Nanobody design against a gammaproteobacterial Smr domain-containing protein

The site on this target posed a problem of mixed chemistry. Exposed leucines lay among acidic side chains on a helical surface, with polar loops alongside. A binder had to cover the hydrocarbon without stranding the neighbouring charges away from water. The target was an Smr domain-containing protein from unclassified Gammaproteobacteria, possibly a single domain of it, and the binder was a 115-residue nanobody (VHH). All structures and binding effects described here were computed, not measured.

Target sequence: MKRFQERGIECLDLHGVRHHEVEEVVLDFCLSQQNFIPLKIICGNSKKMIDLCEKSLNNSEITYQMQRYGIILITKI

Starting nanobody: QVQLVESGGALVQPGGSLRLSCAASGFISGSALMRWYRQAPGKEREWVAGMIVKNNLKSYEDSVKGRFTISRDDARNTVYLQMNSLKPEDTAVYYCNVKQGTEYWGQGTQVTVSS

Folding the sequences together gives this model.
Amino acid sequence: MKRFQERGIECLDLHGVRHHEVEEVVLDFCLSQQNFIPLKIICGNSKKMIDLCEKSLNNSEITYQMQRYGIILITKI
Amino acid sequence: QVQLVESGGALVQPGGSLRLSCAASGFISGSALMRWYRQAPGKEREWVAGMIVKNNLKSYEDSVKGRFTISRDDARNTVYLQMNSLKPEDTAVYYCNVKQGTEYWGQGTQVTVSS
């Protein structure tokens, strides 16, 4: 996975993250960066990756918006 | 419904240590976020440390990393914040927070770090 900042927004790129690692990676990013919302998670064009990311966020009841297909914006944690 | 009660706030000297406790009553979900916030006079409340119950993931704001440790006692349904190497800038009211759909807050406990 890759963490970077773009135009002042903290971003997590899930490219290369294995499916069984997604929940921990996503939740660690959200928890550790919650002082810097909004946060962006880049799932790419994989329906499976998008589903895993959304499930991870829903399981911890973290509010998000799909900004566009494969791009998730975290606005409140 | 969850109620949170913080305790352990005190006046300490710089370099000192303090352990805050947050006793939770009611059900805490495994997916809950358990967090500490602090608010200094005239400033906005800021997140300090947090953990996710079920997977024991812990995270810290940069200025407290290496000095503060969040932990949980499942048997007592209590969250702790161990604060070491305290600095005057750590002076604040510390709040316990739990999020599991609804967000719950404690009343706060005052920590003062002064010579």

Numbering runs sequentially along each chain, with no antibody scheme. Target residues are always labelled as such, and all others belong to the nanobody.

In the starting model, CDR2 lay along a helix. K54 formed a salt bridge with target E23, I52 and L57 rested on target L27, L57 also reached target D28, and S59 met target L31 and S32. Framework W47 covered target L31, S32, Q34 and N35. In CDR1, S31 hydrogen-bonded to the backbone of target N59, and R35 to target Q34 and the backbone of target I77. In CDR3, K99 leaned on target I77, and the G101 backbone bonded to target E61. Each variant was made from, and compared with, the best design up to that point, called the template.

Variant 1. The predicted effect of K54R, K99R and Q100K on binding, judged against the starting design, was an improvement. In CDR2, R54 kept the salt bridge with target E23 and added contact with target N59. In CDR3, K99 had only rested on target I77, whereas R99 hydrogen-bonded to the backbones of target E61 and I77 and lay against the former. Position 100 stayed marginal, while A32 gained contact with target S60 and E61, and I52 with target L31. Arginine can donate hydrogen bonds in several directions, which plausibly suited the exposed loop backbone, though no mutation was isolated. This variant became the template.

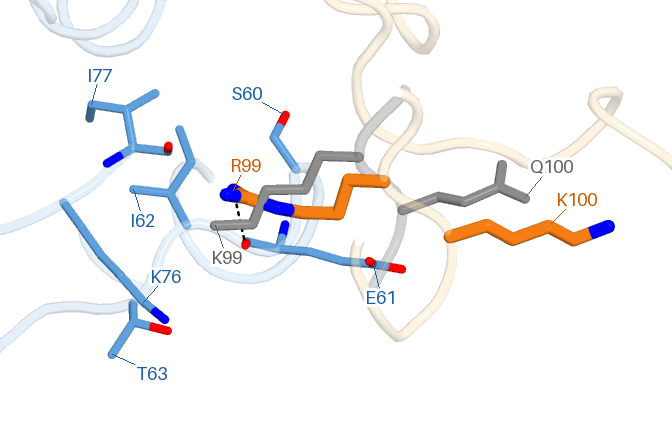
K99R and Q100K near target S60, E61, I62 and I77, with old side chains in gray, new ones in orange and target residues in blue. Only one of the repeated predictions is pictured each time, with dashes for its possible hydrogen bonds; only those that persist from model to model count as bonds in the text.

Variant 2. Engineered into the template, M34L, N55S and K100Q loosened predicted binding. Position 34 in CDR1 had no steady contact with either side chain, position 55 in CDR2 lost a faint touch on target L27, and position 100 still only grazed target E61. Elsewhere, S31 gained a hydrogen bond to target E61, but A32 and R54 lost their loop packing, and R99 came close to the like-charged target K76. These indirect shifts may have mattered, but could not be traced to one mutation. The template was retained.

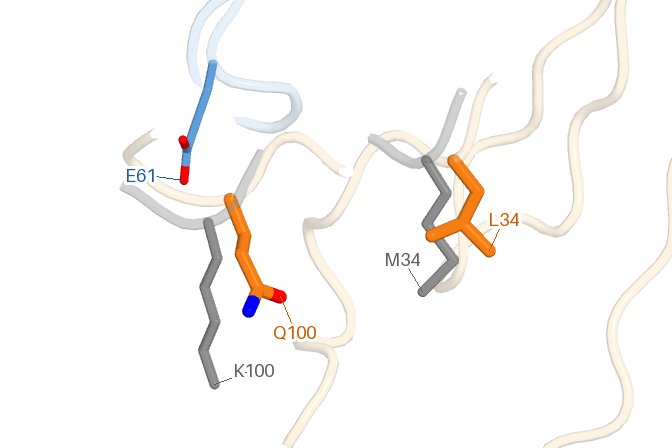
K100Q and M34L, shown with target E61.

Variant 3. The prediction was that R54K and R99K greatly weakened binding. The arginines had engaged target E23 and N59 on one side and target E61 and I77 on the other, and with lysines no reliable complex was obtained. Charge was conserved, suggesting that the shape or hydrogen bonding of at least one arginine mattered. The starting design had docked with both lysines, however, and differed from this variant only at position 100, so the size of the loss was unexplained. Neither mutation was kept.

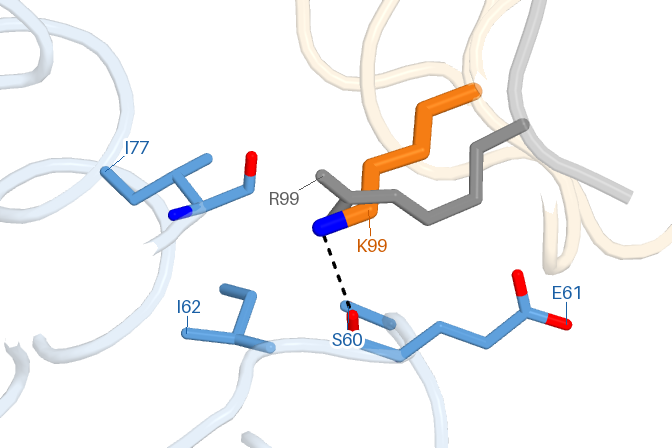
R99K beside target S60, E61, I62 and I77.

Variant 4. For M51P with R99K, the computed effect was a large reduction in binding, and no trustworthy pose emerged. M51 in CDR2 had only brushed target L31, so it had little contact to lose. Proline lacks a backbone NH and may have distorted the strand leading into the loop, while lysine removed the group that had bonded to target E61 and I77. The two effects could not be separated, and the template stood.

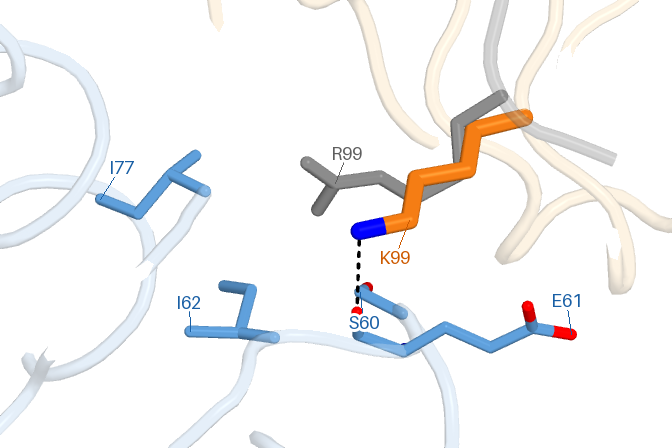
Position 99 with the R99K mutation, alongside target S60, E61, I62 and I77.

Variant 5. Introducing A32L, L33Y and G50S loosened binding in the model. In CDR1, L32 met target S60 and E61 just as alanine had. Y33 left target I77 for target L31 and S60, bonding to the latter's backbone, and S50 in CDR2 swapped glycine's slight touch on target L31 for a hydrogen bond to target Q34. R99 gained a salt bridge with target E61 but lost its packing there and its bond to target I77, and R54 left target N59. The added bulk may have displaced contacts worth more than those it made. The variant was dropped.

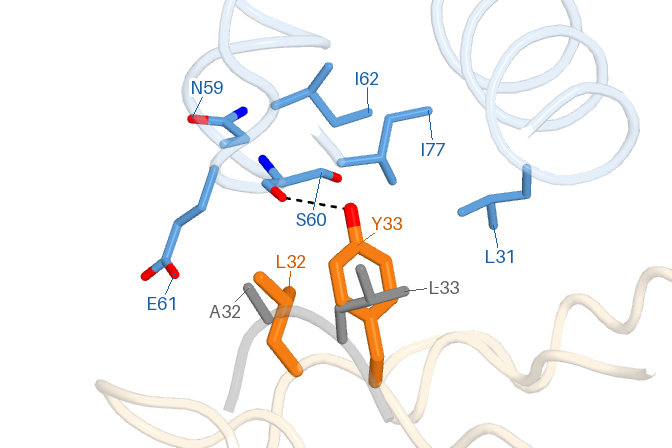
A32L and L33Y among target L31, N59, S60, E61, I62 and I77.

Variant 6. L57V and R99K together were expected to weaken binding. The shorter V57 in CDR2 retained target D28 but no longer reached target L27. K99 preserved the contacts with target E61 but lost the backbone bond to target I77. This was the third unfavourable variant containing R99K, which pointed toward arginine at that position, although another mutation had accompanied it each time. The template was unchanged.

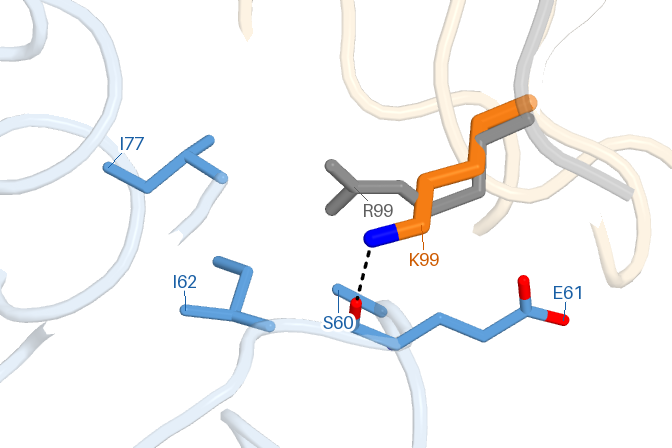
R99K and the target residues S60, E61, I62 and I77.

Variant 7. Judged against the template, the modelled effect of L33F and K100Y was a reduction in binding. F33 kept leucine's contact with target I77 and extended to target S60 and I62, while Y100 remained as peripheral to target E61 as lysine had been. The contacts did not explain the loss, though they showed that covering more surface need not help. Both mutations were discarded.

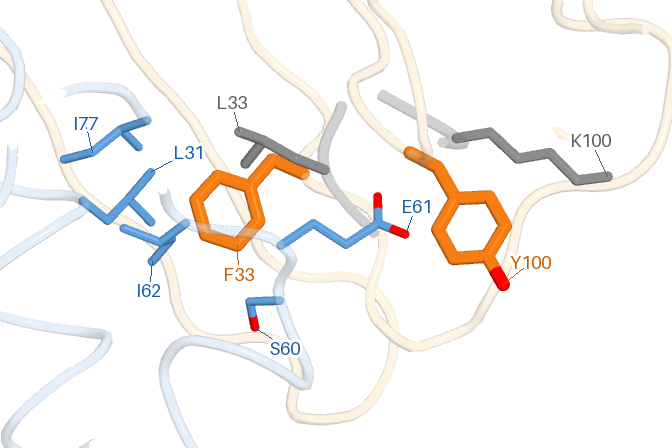
L33F and K100Y near target L31, S60, E61, I62 and I77.

Variant 8. Built into the template, G50P and L57Y sharply loosened predicted binding. G50 had sat at the edge of target L31, and L57 on target L27 and D28, but the variant could not be placed with confidence. Proline may have strained the CDR2 backbone, or tyrosine may have been too large to lie against the helix. Neither was carried forward.

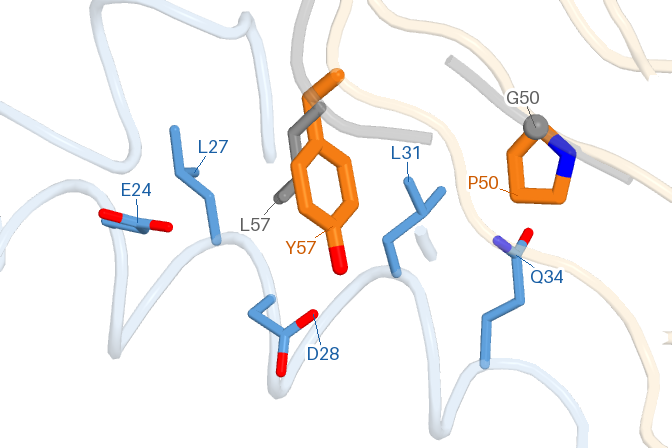
L57Y and G50P, laid onto the template's pose, with target E24, L27, D28, L31 and Q34.

Variant 9. The calculation indicated that G50L and M51F greatly weakened binding, leaving no dependable pose. Both original residues had made only glancing contact with target L31. Larger hydrophobic groups might seem natural partners for a leucine, but there may have been no room for them, either at the interface or within the nanobody's fold. The template remained in place.

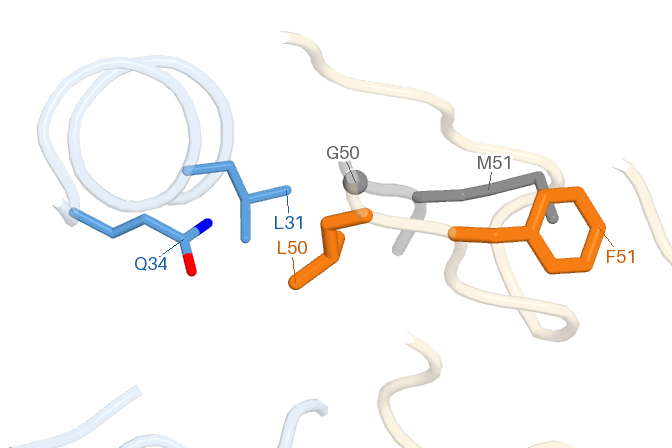
G50L and M51F beside target L31 and Q34.

Variant 10. The predicted effect of L33R, R35Q and R54Q was roughly neutral. R33 kept contact with target I77, added target I62, and hydrogen-bonded to the backbones of target S60 and E61. Q35 held target Q34 but lost the bond to target I77, and Q54 gave up the salt bridge with target E23 and most contact with target N59. R99 traded its backbone bonds for a salt bridge with target E61, while S59 bonded to the backbone of target S32. Gains apparently offset losses, with R33 perhaps taking over as donor to the loop backbone. The variant was not adopted.

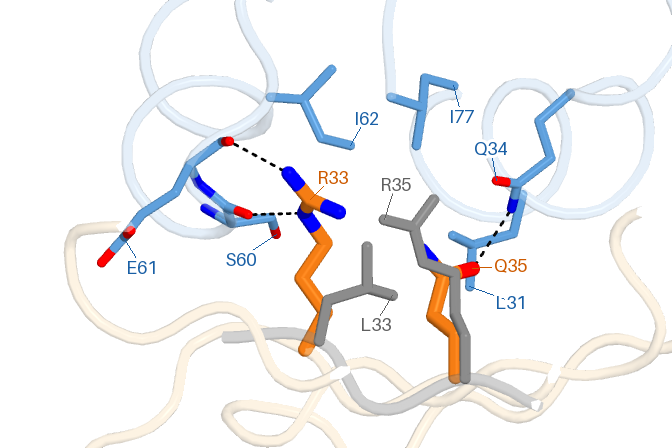
L33R and R35Q with target L31, Q34, S60, E61, I62 and I77.

Variant 11. Placed in the template, R35E and S59E severely loosened computed binding, and no credible complex resulted. R35 had bonded to target Q34 and the backbone of target I77, and S59 had lain against target L31. Glutamate cannot donate hydrogen bonds as arginine or glutamine can, and at position 59 it would put negative charge near target D28. Either could have disfavoured an already acidic site. The template was kept.

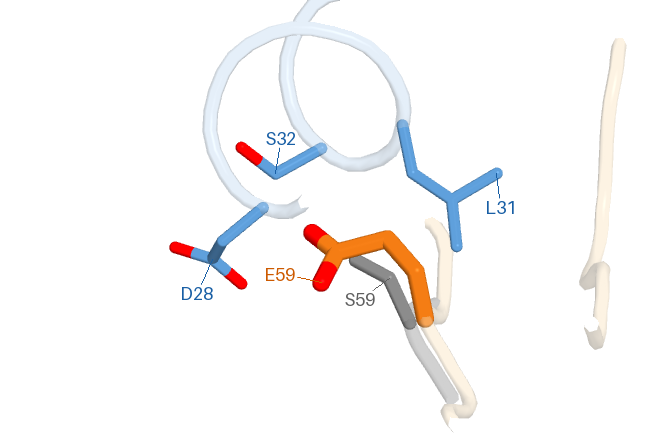
S59E, laid onto the template's pose, near target D28, L31 and S32.

Variant 12. G50K, L57Y and G101P were predicted to weaken binding greatly. With no reliable pose, only the original contacts were known: G50 skimmed target L31, L57 covered target L27 and D28, and the G101 backbone bonded to target E61. Proline would remove that backbone's NH, and the other two mutations could have crowded the helix. All four replacements of G50 had now appeared in unfavourable variants, consistent with limited space there. The template stood.

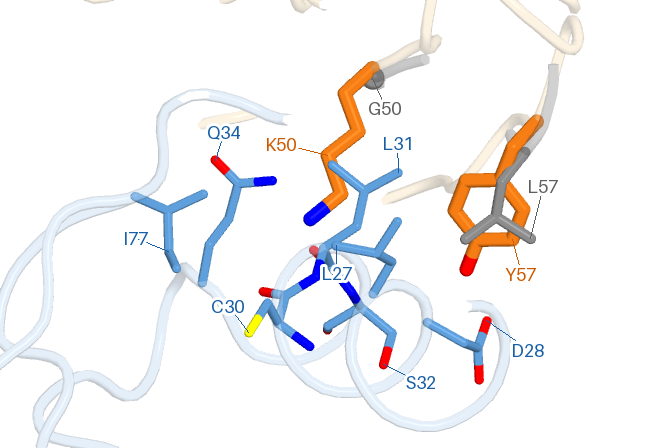
L57Y and G50K, laid onto the template's pose, with target L27, D28, C30, L31, S32, Q34 and I77.

Variant 13. Relative to the template, the computed effect of L33V and R54V was a large reduction, with no convincing docked structure. L33 had reached target I77, and R54 target E23 and N59. Short, branched valines probably could not span either gap. Loss of the salt bridge alone seemed an insufficient explanation, since variant 10 had tolerated it. Neither valine was retained.

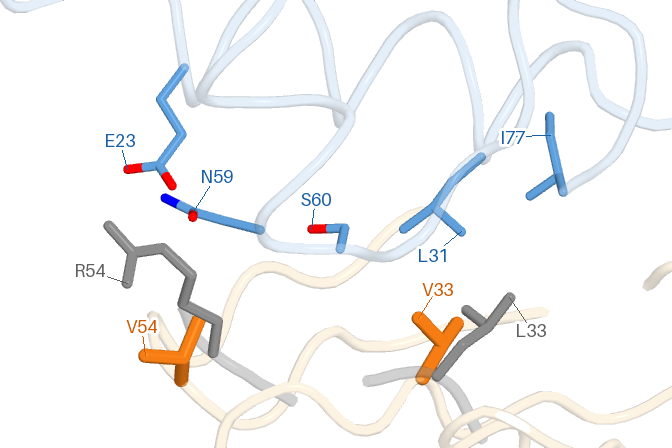
R54V and L33V with target E23, L31, N59, S60 and I77.

Variant 14. Engineered into the template, M34L and I52A tightened predicted binding. Position 34 again had no steady target contact. I52 had pressed on target L27, L31 and S60, which A52 only skimmed, and L33 gained contact with target L31. Trimming position 52 may have let the surfaces settle together, although an internal effect of L34 could not be excluded. This variant became the template.

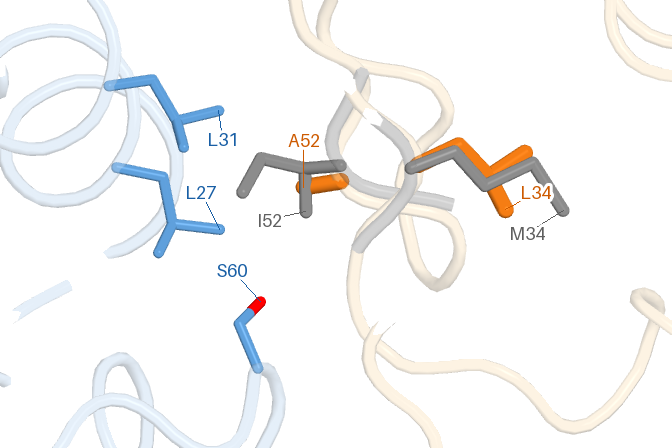
I52A and M34L near target L27, L31 and S60.

Variant 15. The model suggested that N55S and L57V strengthened binding. N55 had been at the fringe of target E23, E24 and L27, whereas S55 sat against target E23. V57 kept target L27 and exchanged target D28 for E24, while S59 picked up target D28. The gain came despite W47 losing target N35 and R54 losing its salt bridge. Smaller side chains plausibly let CDR2 fit the helix better. Each mutation had earlier appeared in an unfavourable variant, so their value probably depended on the accompanying changes. Both entered the template.

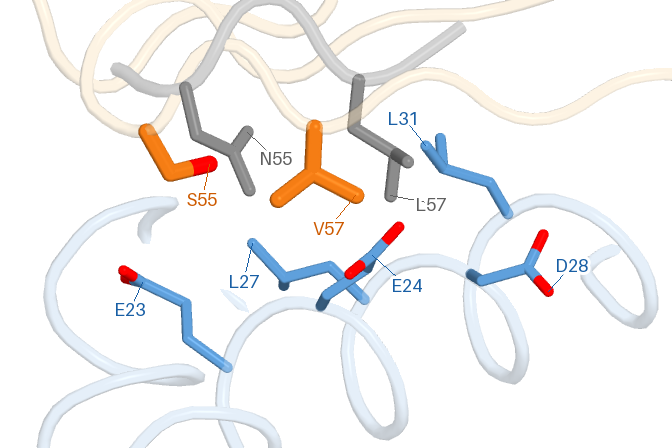
L57V and N55S along target E23, E24, L27, D28 and L31.

Variant 16. The expected effect of G30A, S55G and V57T was a reduction in binding. A30 in CDR1 lost glycine's faint contact with target N59, and G55 lost serine's contact with target E23. T57 met target E24 and L27 as valine had, but with a hydroxyl replacing a methyl, probably a poorer match for leucine. CDR2 may have become too small or too polar here. The template was unchanged.

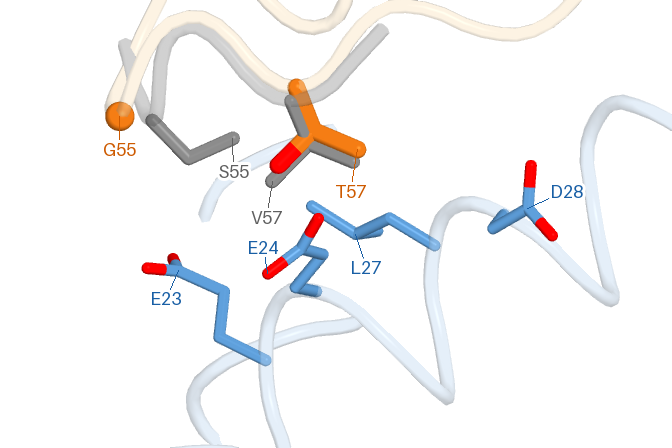
V57T and S55G beside target E23, E24, L27 and D28.

Variant 17. Introducing S31L and M51V approximately preserved modelled binding. S31 had touched and hydrogen-bonded to target E61, whereas the new leucine made no steady contact. V51 stayed as marginal to target L31 as methionine had been. L33 gained contact with target I77, and R99 with target K76. The serine's hydrogen bond therefore seemed dispensable, or was compensated. The mutations were not carried forward.

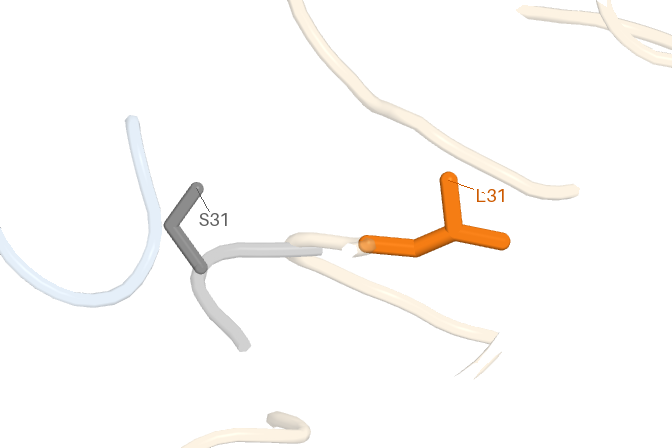
S31L, with the old binder laid onto the new pose and no target residue close enough to draw.

Variant 18. The prediction was that S31K and A52Y weakened binding. K31 exchanged serine's bond to target E61 for one to the backbone of target N58, and lay against target N59 and E61. Y52 pressed on target L27, L31, S60 and I62, where alanine had made little contact. Together with variant 14, this suggested that bulk at position 52 hindered the overall fit, though neither variant isolated it. The template was retained.

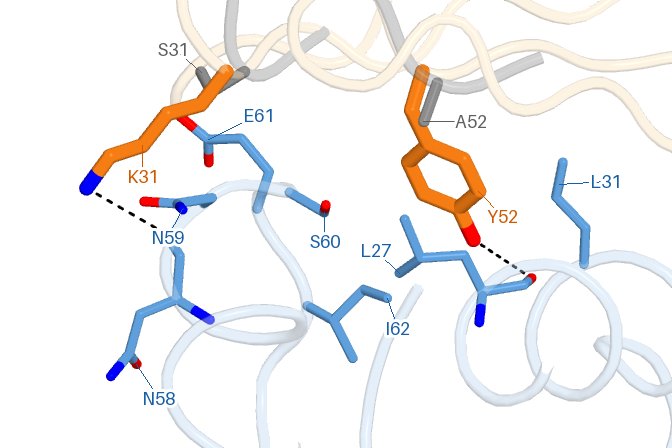
A52Y and S31K among target L27, L31, N58, N59, S60, E61 and I62.

Variant 19. Judged against the template, the predicted effect of K100Q and E103N was an improvement. Neither CDR3 position had steady target contact before or after, so the contacts offered no explanation. Replacing two opposite charges with amides left the net charge unchanged but may have altered the loop's conformation. Both mutations were kept.

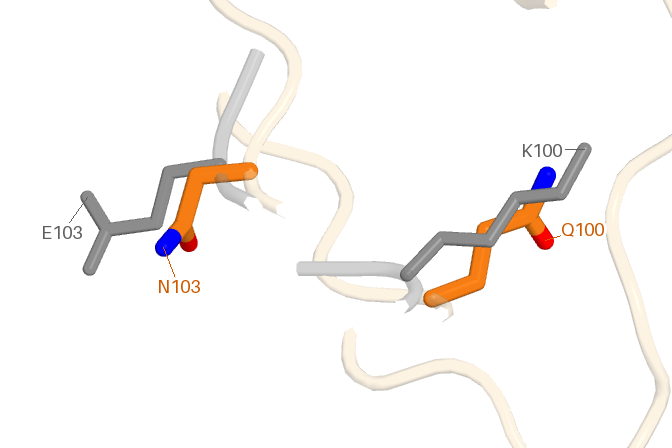
K100Q and E103N, with no target residue close enough to draw.

Variant 19 was the best design overall, with a confidently modelled interface and far better predicted binding than the start. It carried M34L, I52A, K54R, N55S, L57V, K99R and E103N, with position 100 back at glutamine.

Final nanobody: QVQLVESGGALVQPGGSLRLSCAASGFISGSALLRWYRQAPGKEREWVAGMAVRSNVKSYEDSVKGRFTISRDDARNTVYLQMNSLKPEDTAVYYCNVRQGTNYWGQGTQVTVSS

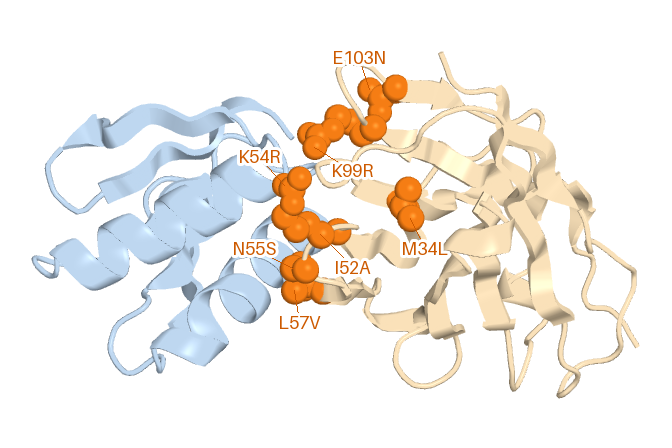
The whole final complex, with the target in pale blue, the binder in pale orange and side chains that differ from the start as orange spheres.

The predictions favoured a compact CDR2 against the target's acidic helix. Small, polar S55 met target E23, modestly hydrophobic V57 covered target E23, E24 and L27, and S59 hydrogen-bonded to target D28. Alanine at 52 and glycine at 50 appeared to leave the necessary room. Hydrophobic cover for target L31 came from L33 and W47, while R35 and Y37 hydrogen-bonded to target Q34.

At the neighbouring loop, the predictions favoured long hydrogen-bond donors. R54 and R99 ended up bonded to the backbones of target N59 and S60, with R99 and the more replaceable S31 against target E61. Neutral amides were preferred at 100 and 103, away from the interface. Designs fared worse with aromatics at 33, 52 or 57, replacements of G50, prolines at 50, 51 or 101, glutamates at 35 and 59, valines at 33 and 54, or lysine at 99. Because mutations always came in groups, these remained inferences, but fit and backbone hydrogen bonding seemed to matter more than added bulk or any single salt bridge.